Client: What are we starting from, and how does it sit?

Consultant: The target is a nuclear receptor domain-containing protein from Ditylenchus dipsaci, and the binder is a nanobody. Every structure and binding outcome here is computed rather than measured.

Target: MHNLNSFKNVEEKPKYCLVCLQPTHCMHYNIPSCYGCKSSFRRIILSGRRFTCYSENLASFKHVLRCRACRFDRSILMGMNPLFLKLPEGTDIDAICAEIANRRHYLSKKYKDAKQIWMQVMGAETSAASS

Starting nanobody: EVQLQASGGGFVQPGGSLRLSCAASGSTIKYLNVGWFRQAPGKEREFVSAITSSPEGTSYYADSVKGRFTISRDNSKNTVYLQMNSLRAEDTATYYCAPGTLVGRVILAQYWGQGTQVTVSS

The predicted pose of the binder on its target:
């Protein structure tokens, strides 16, 4: 049974990656996430490149798995934090963190109920969920 | 690695007040959601309060501390504060702050530092 009292259940071990729904027991960059999504986020941050998606559908795990732009944005929206990356010396970490924070704010407004994305992860534990 | 240090604990009588500080190294606090948690001997660690890094700086409180505790953020001092008023014996615990992530109705935290002891006794 899940207790939904505000912020009482801390330190629950994760069961699924919040980005792609694959099983995981790990947190990477401050969210429950798998190694693949960890690597994808890190690679894009280090590259400095950004990608655009015409369809933009962060709520669809099926789309997110096939679109690195939406995978990156979903990682941001779900809370991956570049402050936890080990970056090359000389990297302007403040600039990267500010960019990601601004993007997260924008995505949070656009996807007002990020809780629906979380419920998709919980739904996968209790029923067959389609991505 | 991100590290946060809690301080400001002490002894206080019931009804008294204390202010705890959660300091980060560098200028990193402005990019962190910060949660306060507490653990009394023999009990599980429990959530106390949290503040987001969003521009609105949204604050959250456990029901047991609402109206008595106030969380705040001062990015210029790289610090999050927990003002604790109307303290009760039940508030006696080691208090920890940690960076956290809000997922649904749960704050998740992993990187615990040293705590600060708060003891409320007459």

Numbering runs sequentially along each chain, not by an antibody scheme. The binder's CDR1 lies against the target's Leu83, Phe84 and the helical stretch from Asp94 to Ala101. CDR2 reaches the target's His105, while CDR3 spreads over its Phe7, Met27, Asn30 and Phe84. Framework residues also make contact.

Client: Take the binder's Leu108 to Ile and Tyr111 to Phe. The leucine rests on the target's Met27 and Pro32, the tyrosine on Phe84. Is this an upgrade?

Consultant: More of a sidegrade, by prediction, so the starting design stays. Ile108 adds the target's Val10 and Trp118, but Phe111 has no steady partner, and the binder's Lys30 loses its salt bridge to Asp94. Gains and losses may cancel.

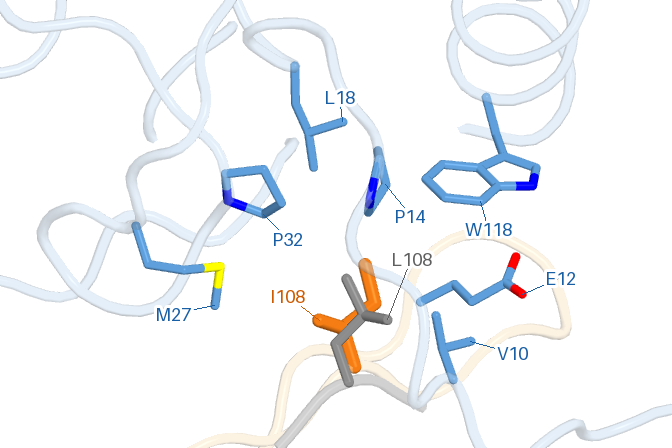
Leu108 to Ile near Met27, Pro32 and Trp118, with the old side chain gray, the new one orange and target residues blue. The close-ups each come from a single predicted structure, whose polar contacts are dashed; some don't hold up in repeat predictions, and the text doesn't count them.

Client: Tyr31 to Asn comes with Gln110 to Tyr. Tyr31 lies on the target's Leu83, Cys97, Ala98 and Ala101, hydrogen bonding to Asp94 and, through its backbone, Asn81. Gln110 meets Met27. Keep or drop?

Consultant: Drop it; predicted binding suffers badly. No reliable pose emerges. A small, polar asparagine probably cannot replace the ring on that largely nonpolar patch, though either mutation could be responsible.

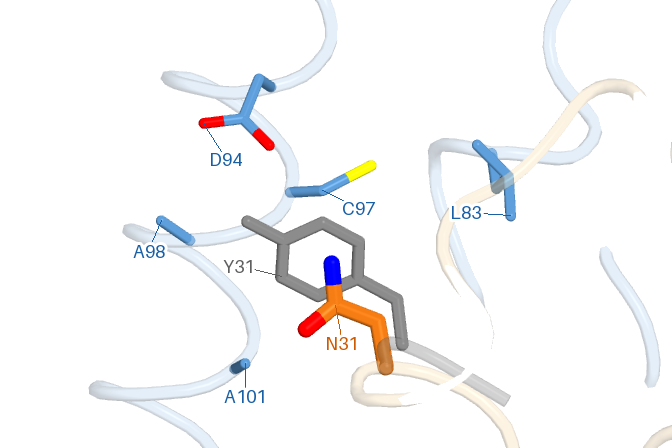
Tyr31 to Asn, laid onto the earlier pose, near target Leu83, Asp94 and Ala101.

Client: Consider Gly100 to Phe, Leu102 to Trp and Val106 to Arg. Gly100's backbone bonds to the target's Asn30, Leu102 packs against Phe7, and Val106 just grazes it. Stronger or weaker?

Consultant: Stronger in the model, so all three carry forward. Phe100 keeps the backbone bond, Trp102 settles against the target's Met1 and His2, and Arg106 forms a salt bridge with Glu125, despite the like charge of nearby Lys15. The new charge pair and larger ring plausibly outweigh the loss of the binder's bonds to Asp94 and its contact with His105.

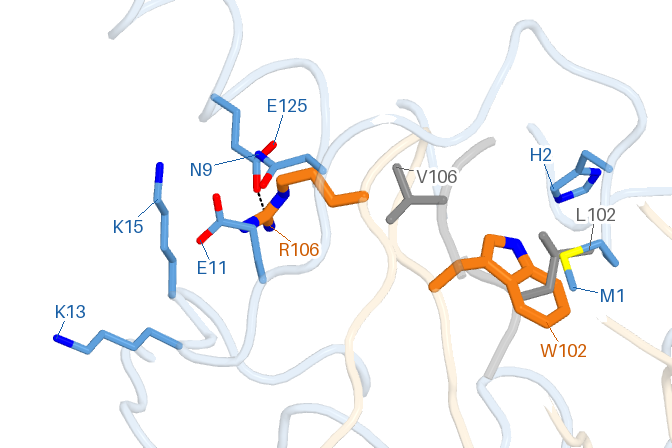
Val106 to Arg and Leu102 to Trp, with target Met1, His2, Lys15 and Glu125.

Client: What about Thr101 to Leu, Ile107 to Leu and Tyr111 to Lys? They currently touch the target's Asn30, Phe7 and Phe84, respectively. Does that weaken or strengthen the association?

Consultant: It weakens the predicted association greatly, leaving no dependable pose. Lysine would put a charge beside the target's nonpolar Phe84, and both leucines remove branching next to the backbone, which could reshape CDR3. The effects cannot be separated.

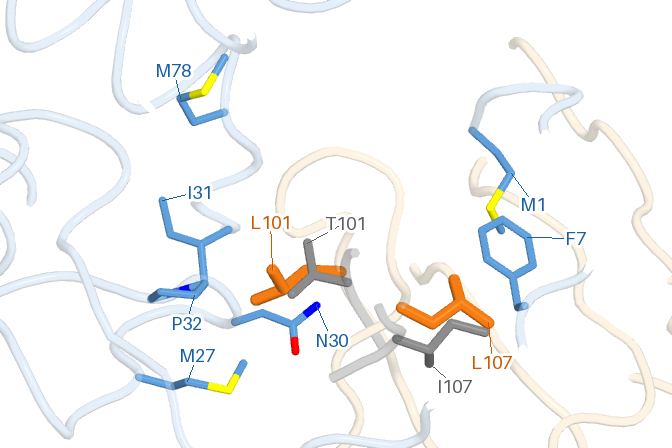
Ile107 to Leu and Thr101 to Leu, laid onto the earlier pose, near target Phe7 and Asn30.

Client: Take Ser27 to Gly, Pro99 to Gly and Arg105 to Lys. Ser27 brushes the target's Leu83, Pro99 sits against Phe84, and Arg105 skims Leu4, Phe7 and Lys8. Would this bind weaker or stronger than the best design so far?

Consultant: Much weaker, the model suggests. Gly27 still brushes Leu83 and Lys105 packs against Phe7, but Gly99 leaves Phe84 and only grazes Asn30. Losing proline probably costs both nonpolar contact and stiffness at the base of CDR3.

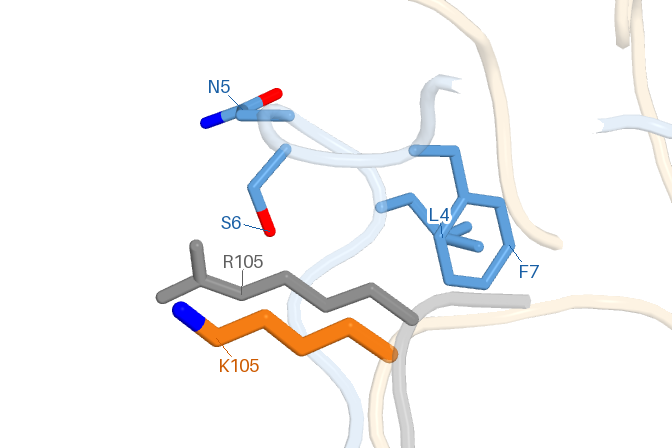
Arg105 to Lys beside target Leu4, Ser6 and Phe7.

Client: Is Tyr31 to Gly with Arg105 to Gly an upgrade? Tyr31 covers the target's Leu83, Cys97, Ala98 and Ala101, while Arg105 lightly touches the N-terminal stretch.

Consultant: No, a large predicted downgrade. Gly31 keeps only its backbone bond to the target's Asn81, and Gly105 hardly reaches Ser6. The binder shifts, gaining a salt bridge to Glu12 but leaving Leu18. The missing ring is the likelier cause, since it supplied much more packing.

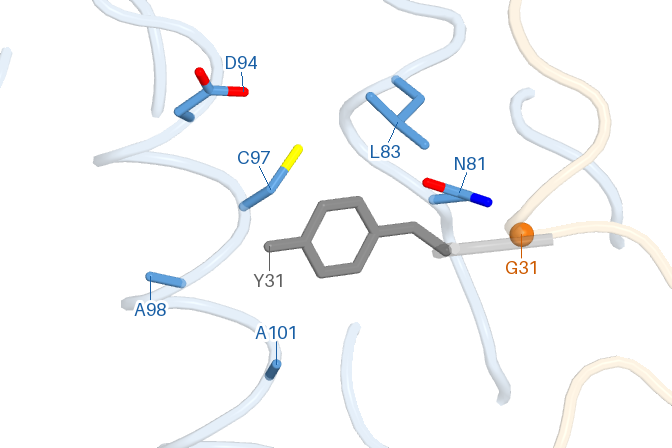
Tyr31 to Gly, with target Asn81, Leu83, Cys97 and Ala101.

Client: Now Gly104 to Tyr and Arg105 to Met. Both old residues sit loosely near the target's Leu4 and Phe7, with Gly104 also skirting Trp118 and Met122. Would you keep this mutant?

Consultant: Either way; computed binding hardly shifts, so the best design so far stands. Tyr104 packs against the target's Trp118 and Met122, and its backbone bonds to His2. Met105 remains peripheral. The contacts don't explain why the extra packing brings no gain.

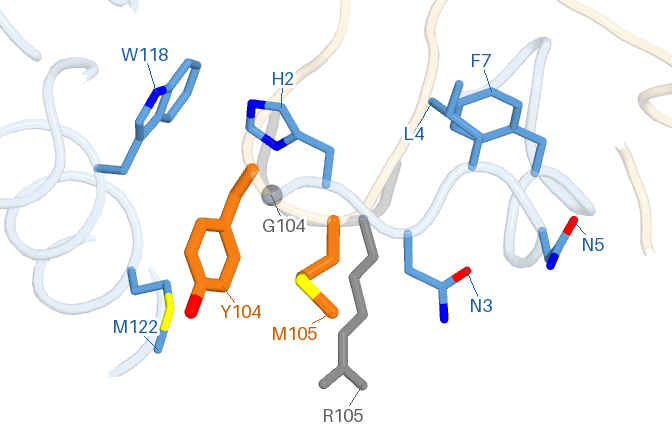
Gly104 to Tyr and Arg105 to Met, with target His2, Trp118 and Met122.

Client: Arg105 to Pro is paired with Ile107 to Lys. The arginine only skims the target's N-terminal stretch, while the isoleucine presses against Phe7. Which word fits, stronger or weaker?

Consultant: Weaker, as modelled. Pro105 meets the target's Gly123 and Lys107 still reaches Phe7, but the pose moves. Although hydrogen bonds appear to the target's Asp94 and Thr126, proline may constrain the loop awkwardly, and lysine is probably a poorer partner for an aromatic ring.

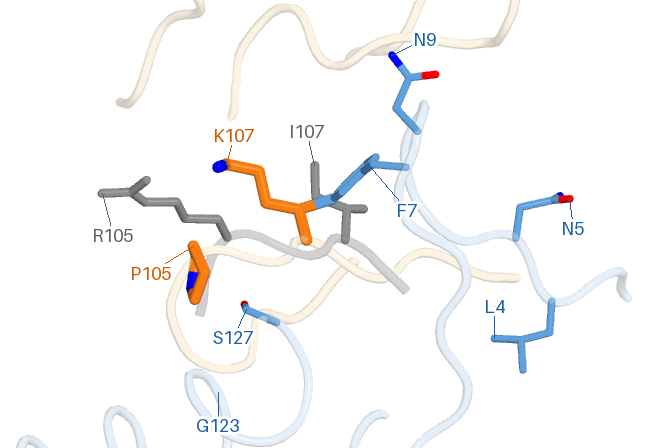
Ile107 to Lys and Arg105 to Pro, near target Phe7 and Gly123.

Client: Consider Ser27 to Ile, Pro55 to Asn and Arg106 to Lys. Ser27 and Pro55 graze the target's Leu83 and His105, and Arg106 pairs with Glu125. Is the association strengthened or weakened?

Consultant: Sharply weakened, according to the prediction. Ile27 gains nothing, Asn55 has no stable contact, and Lys106 only brushes Glu125. The binder also loses some packing against Leu83 and Ala101. Arginine's longer reach and broader charged group may sustain a bridge that lysine cannot, though this mutant doesn't isolate that.

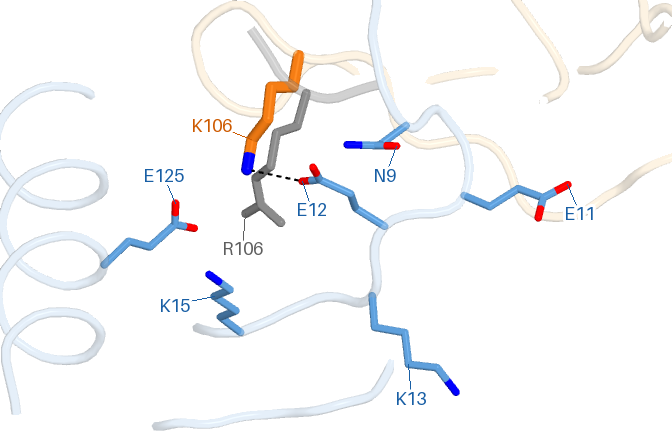
Arg106 to Lys near target Lys15 and Glu125.

Client: How about Thr28 to Ile and Lys30 to Arg? Thr28 rests on the target's Leu83, and Lys30 now has no steady partner. Would you expect weaker or stronger binding?

Consultant: Stronger is the prediction, and both carry forward. Ile28 packs against the target's Leu83 and Asp94, while Arg30 forms a salt bridge with Asp94. The binder's Tyr31 regains its bond to that aspartate, and Pro55 returns to the target's His105. Nonpolar packing beside a charge pair probably steadies CDR1.

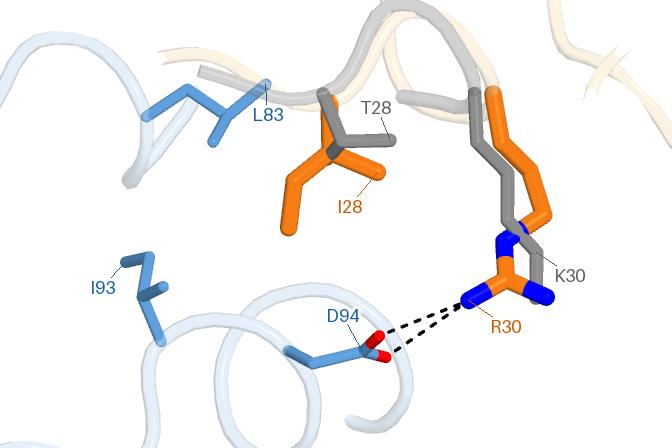
Thr28 to Ile and Lys30 to Arg, with target Leu83, Ile93 and Asp94.

Client: Take Tyr31 to Ala, Gly104 to Val and Tyr111 to Ser. Tyr31 spans the target's Leu83 and the helix bearing Asp94, Gly104 skirts His2, Trp118 and Met122, and Tyr111 meets Phe84. An upgrade?

Consultant: No, a severe downgrade in the model, with no trustworthy pose. Removing both rings likely strips too much packing from around Leu83 and Phe84, and valine may also restrict CDR3.

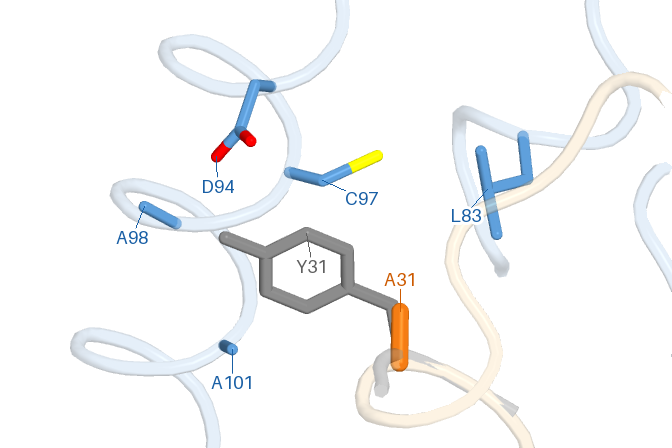
Tyr31 to Ala, laid onto the earlier pose, near target Leu83, Asp94 and Ala101.

Client: Keep or drop Ser27 to Arg with Gly104 to Ser? Ser27 brushes the target's Leu83, and Gly104 lies loosely by His2, Trp118 and Met122.

Consultant: Drop it; computed binding suffers. Arg27 only grazes the target's Asp94, though Ser104 contacts Met122. The binder's Ile28 leaves Asp94, and its framework loses the Glu11 salt bridge and some Phe7 packing. Those losses may outweigh the new CDR3 contacts.

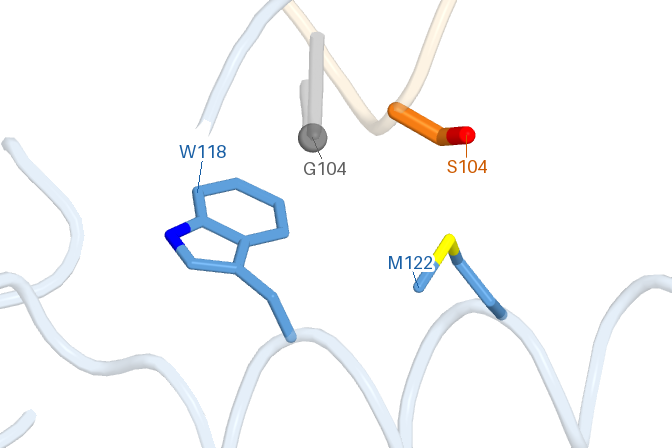
Gly104 to Ser beside target Trp118 and Met122.

Client: Now Tyr31 to Phe and Leu32 to Asn. Tyr31 lies along the target's helix and hydrogen bonds to Asp94, while Leu32 covers Leu83 and Phe84. Stronger or weaker?

Consultant: Far weaker, by prediction, and the pose shifts. Phe31 keeps the target's Asn81, Cys97 and Ala101 but loses Leu83, Asp94 and Ala98. Asn32 bonds to Asn81 and touches Phe84, yet also leaves Leu83. The missing hydroxyl could matter, as could placing a polar amide on a greasy patch.

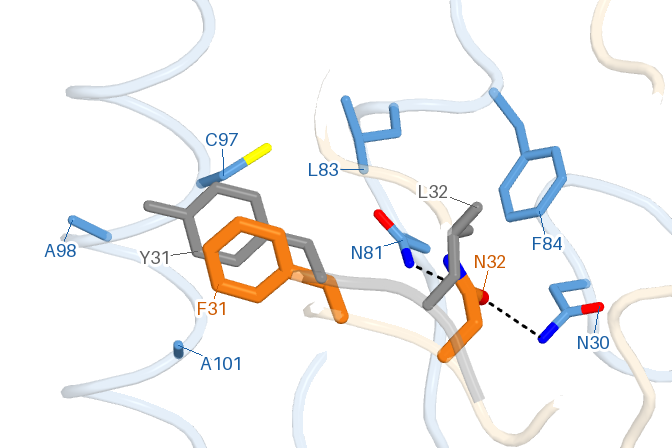
Tyr31 to Phe and Leu32 to Asn, with target Asn81, Leu83, Phe84 and Ala101.

Client: Do Leu32 to Pro and Gln110 to Lys weaken or strengthen the association? Leu32 lies over the target's Leu83 and Phe84, and Gln110 against Met27.

Consultant: They weaken it drastically in the model, and no convincing pose remains. Proline may distort CDR1 while removing leucine's reach, and lysine brings a charge toward the target's nonpolar Met27. Either could be responsible.

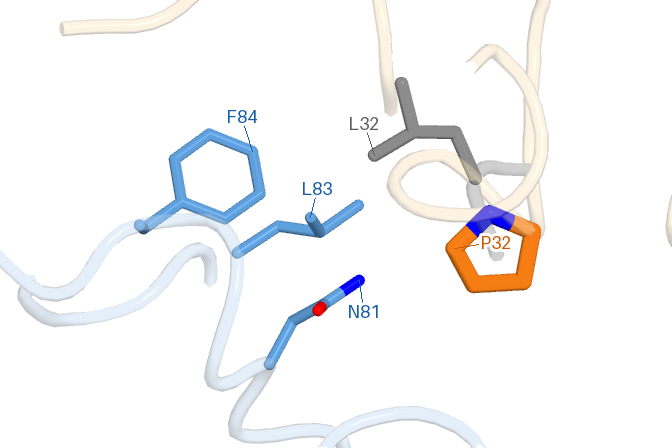
Leu32 to Pro, laid onto the earlier pose, near target Asn81, Leu83 and Phe84.

Client: Consider Phe100 to Leu and Gly104 to Leu. Phe100's backbone bonds to the target's Asn30, and Gly104 hardly touches His2, Trp118 and Met122. Would this bind weaker or stronger than the best design so far?

Consultant: Weaker, the prediction says. Leu100 preserves the bond and Leu104 packs against Trp118 and Met122, while the binder's Thr101 loses the target's Ile31. The contacts give no clear explanation, but filling position 104 has again brought no gain.

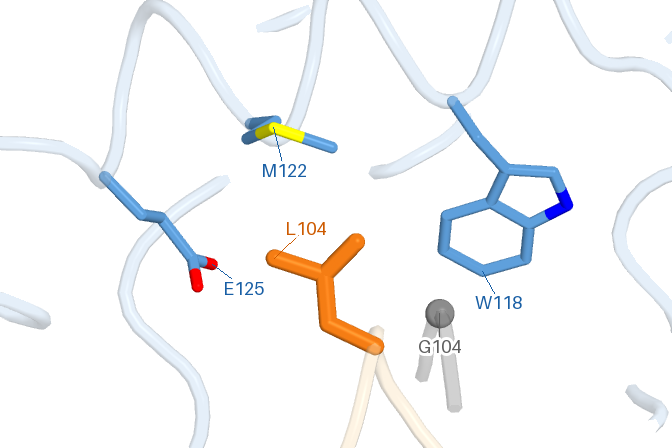
Gly104 to Leu near target Trp118, Met122 and Glu125.

Client: Is Ser54 to Leu with Tyr111 to Ile an upgrade? Ser54 has no steady contact, and Tyr111 rests against the target's Phe84.

Consultant: Yes, a predicted upgrade, and both are kept. Ile111 holds on to Phe84, so a ring seems unnecessary there. Leu54 only brushes the target's Ala101 and Arg104, but the binder's Pro55 gains Ala101 and its Glu56 hydrogen bonds to His105. Better seating of CDR2 may account for the gain.

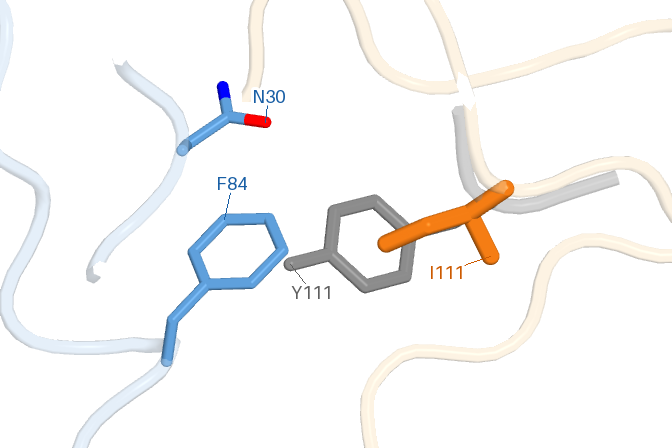
Tyr111 to Ile, with target Asn30 and Phe84.

Client: Which design comes out best overall?

Consultant: That one, with far stronger predicted binding than the start and a confidently modelled interface. It carries Ile28, Arg30, Leu54, Phe100, Trp102, Arg106 and Ile111.

Final nanobody: EVQLQASGGGFVQPGGSLRLSCAASGSIIRYLNVGWFRQAPGKEREFVSAITSLPEGTSYYADSVKGRFTISRDNSKNTVYLQMNSLRAEDTATYYCAPFTWVGRRILAQIWGQGTQVTVSS

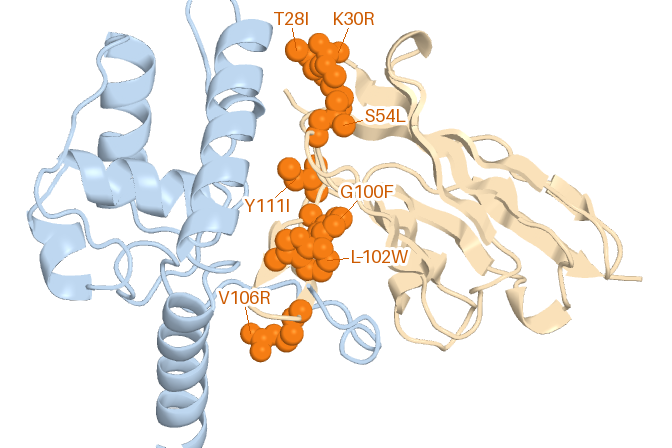
The whole final complex, with the target pale blue, the binder pale orange and side chains that differ from the start as orange spheres.

Client: So what does this target want from a binder?

Consultant: The predictions favor nonpolar cover for the target's Leu83 and Phe84, supplied by the binder's Val2, Ile28, Leu32, Pro99 and Ile111, with Tyr31 lying along the neighboring helix. They favor complementary charges too: binder Arg30 with target Asp94, Arg106 with Glu125 and, in the final model, Glu56 with Arg104. In CDR3, they favor a backbone bond from position 100 to the target's Asn30, and hydrophobic Trp102 and Ile107 against its Phe7.

They argue against replacing the binder's Tyr31, Leu32 or Pro99, putting lysine at 106 or 107, or placing lysine or serine at 111. Extra bulk at 104 shows no benefit. Since every mutant combines mutations, each single-position preference remains an inference.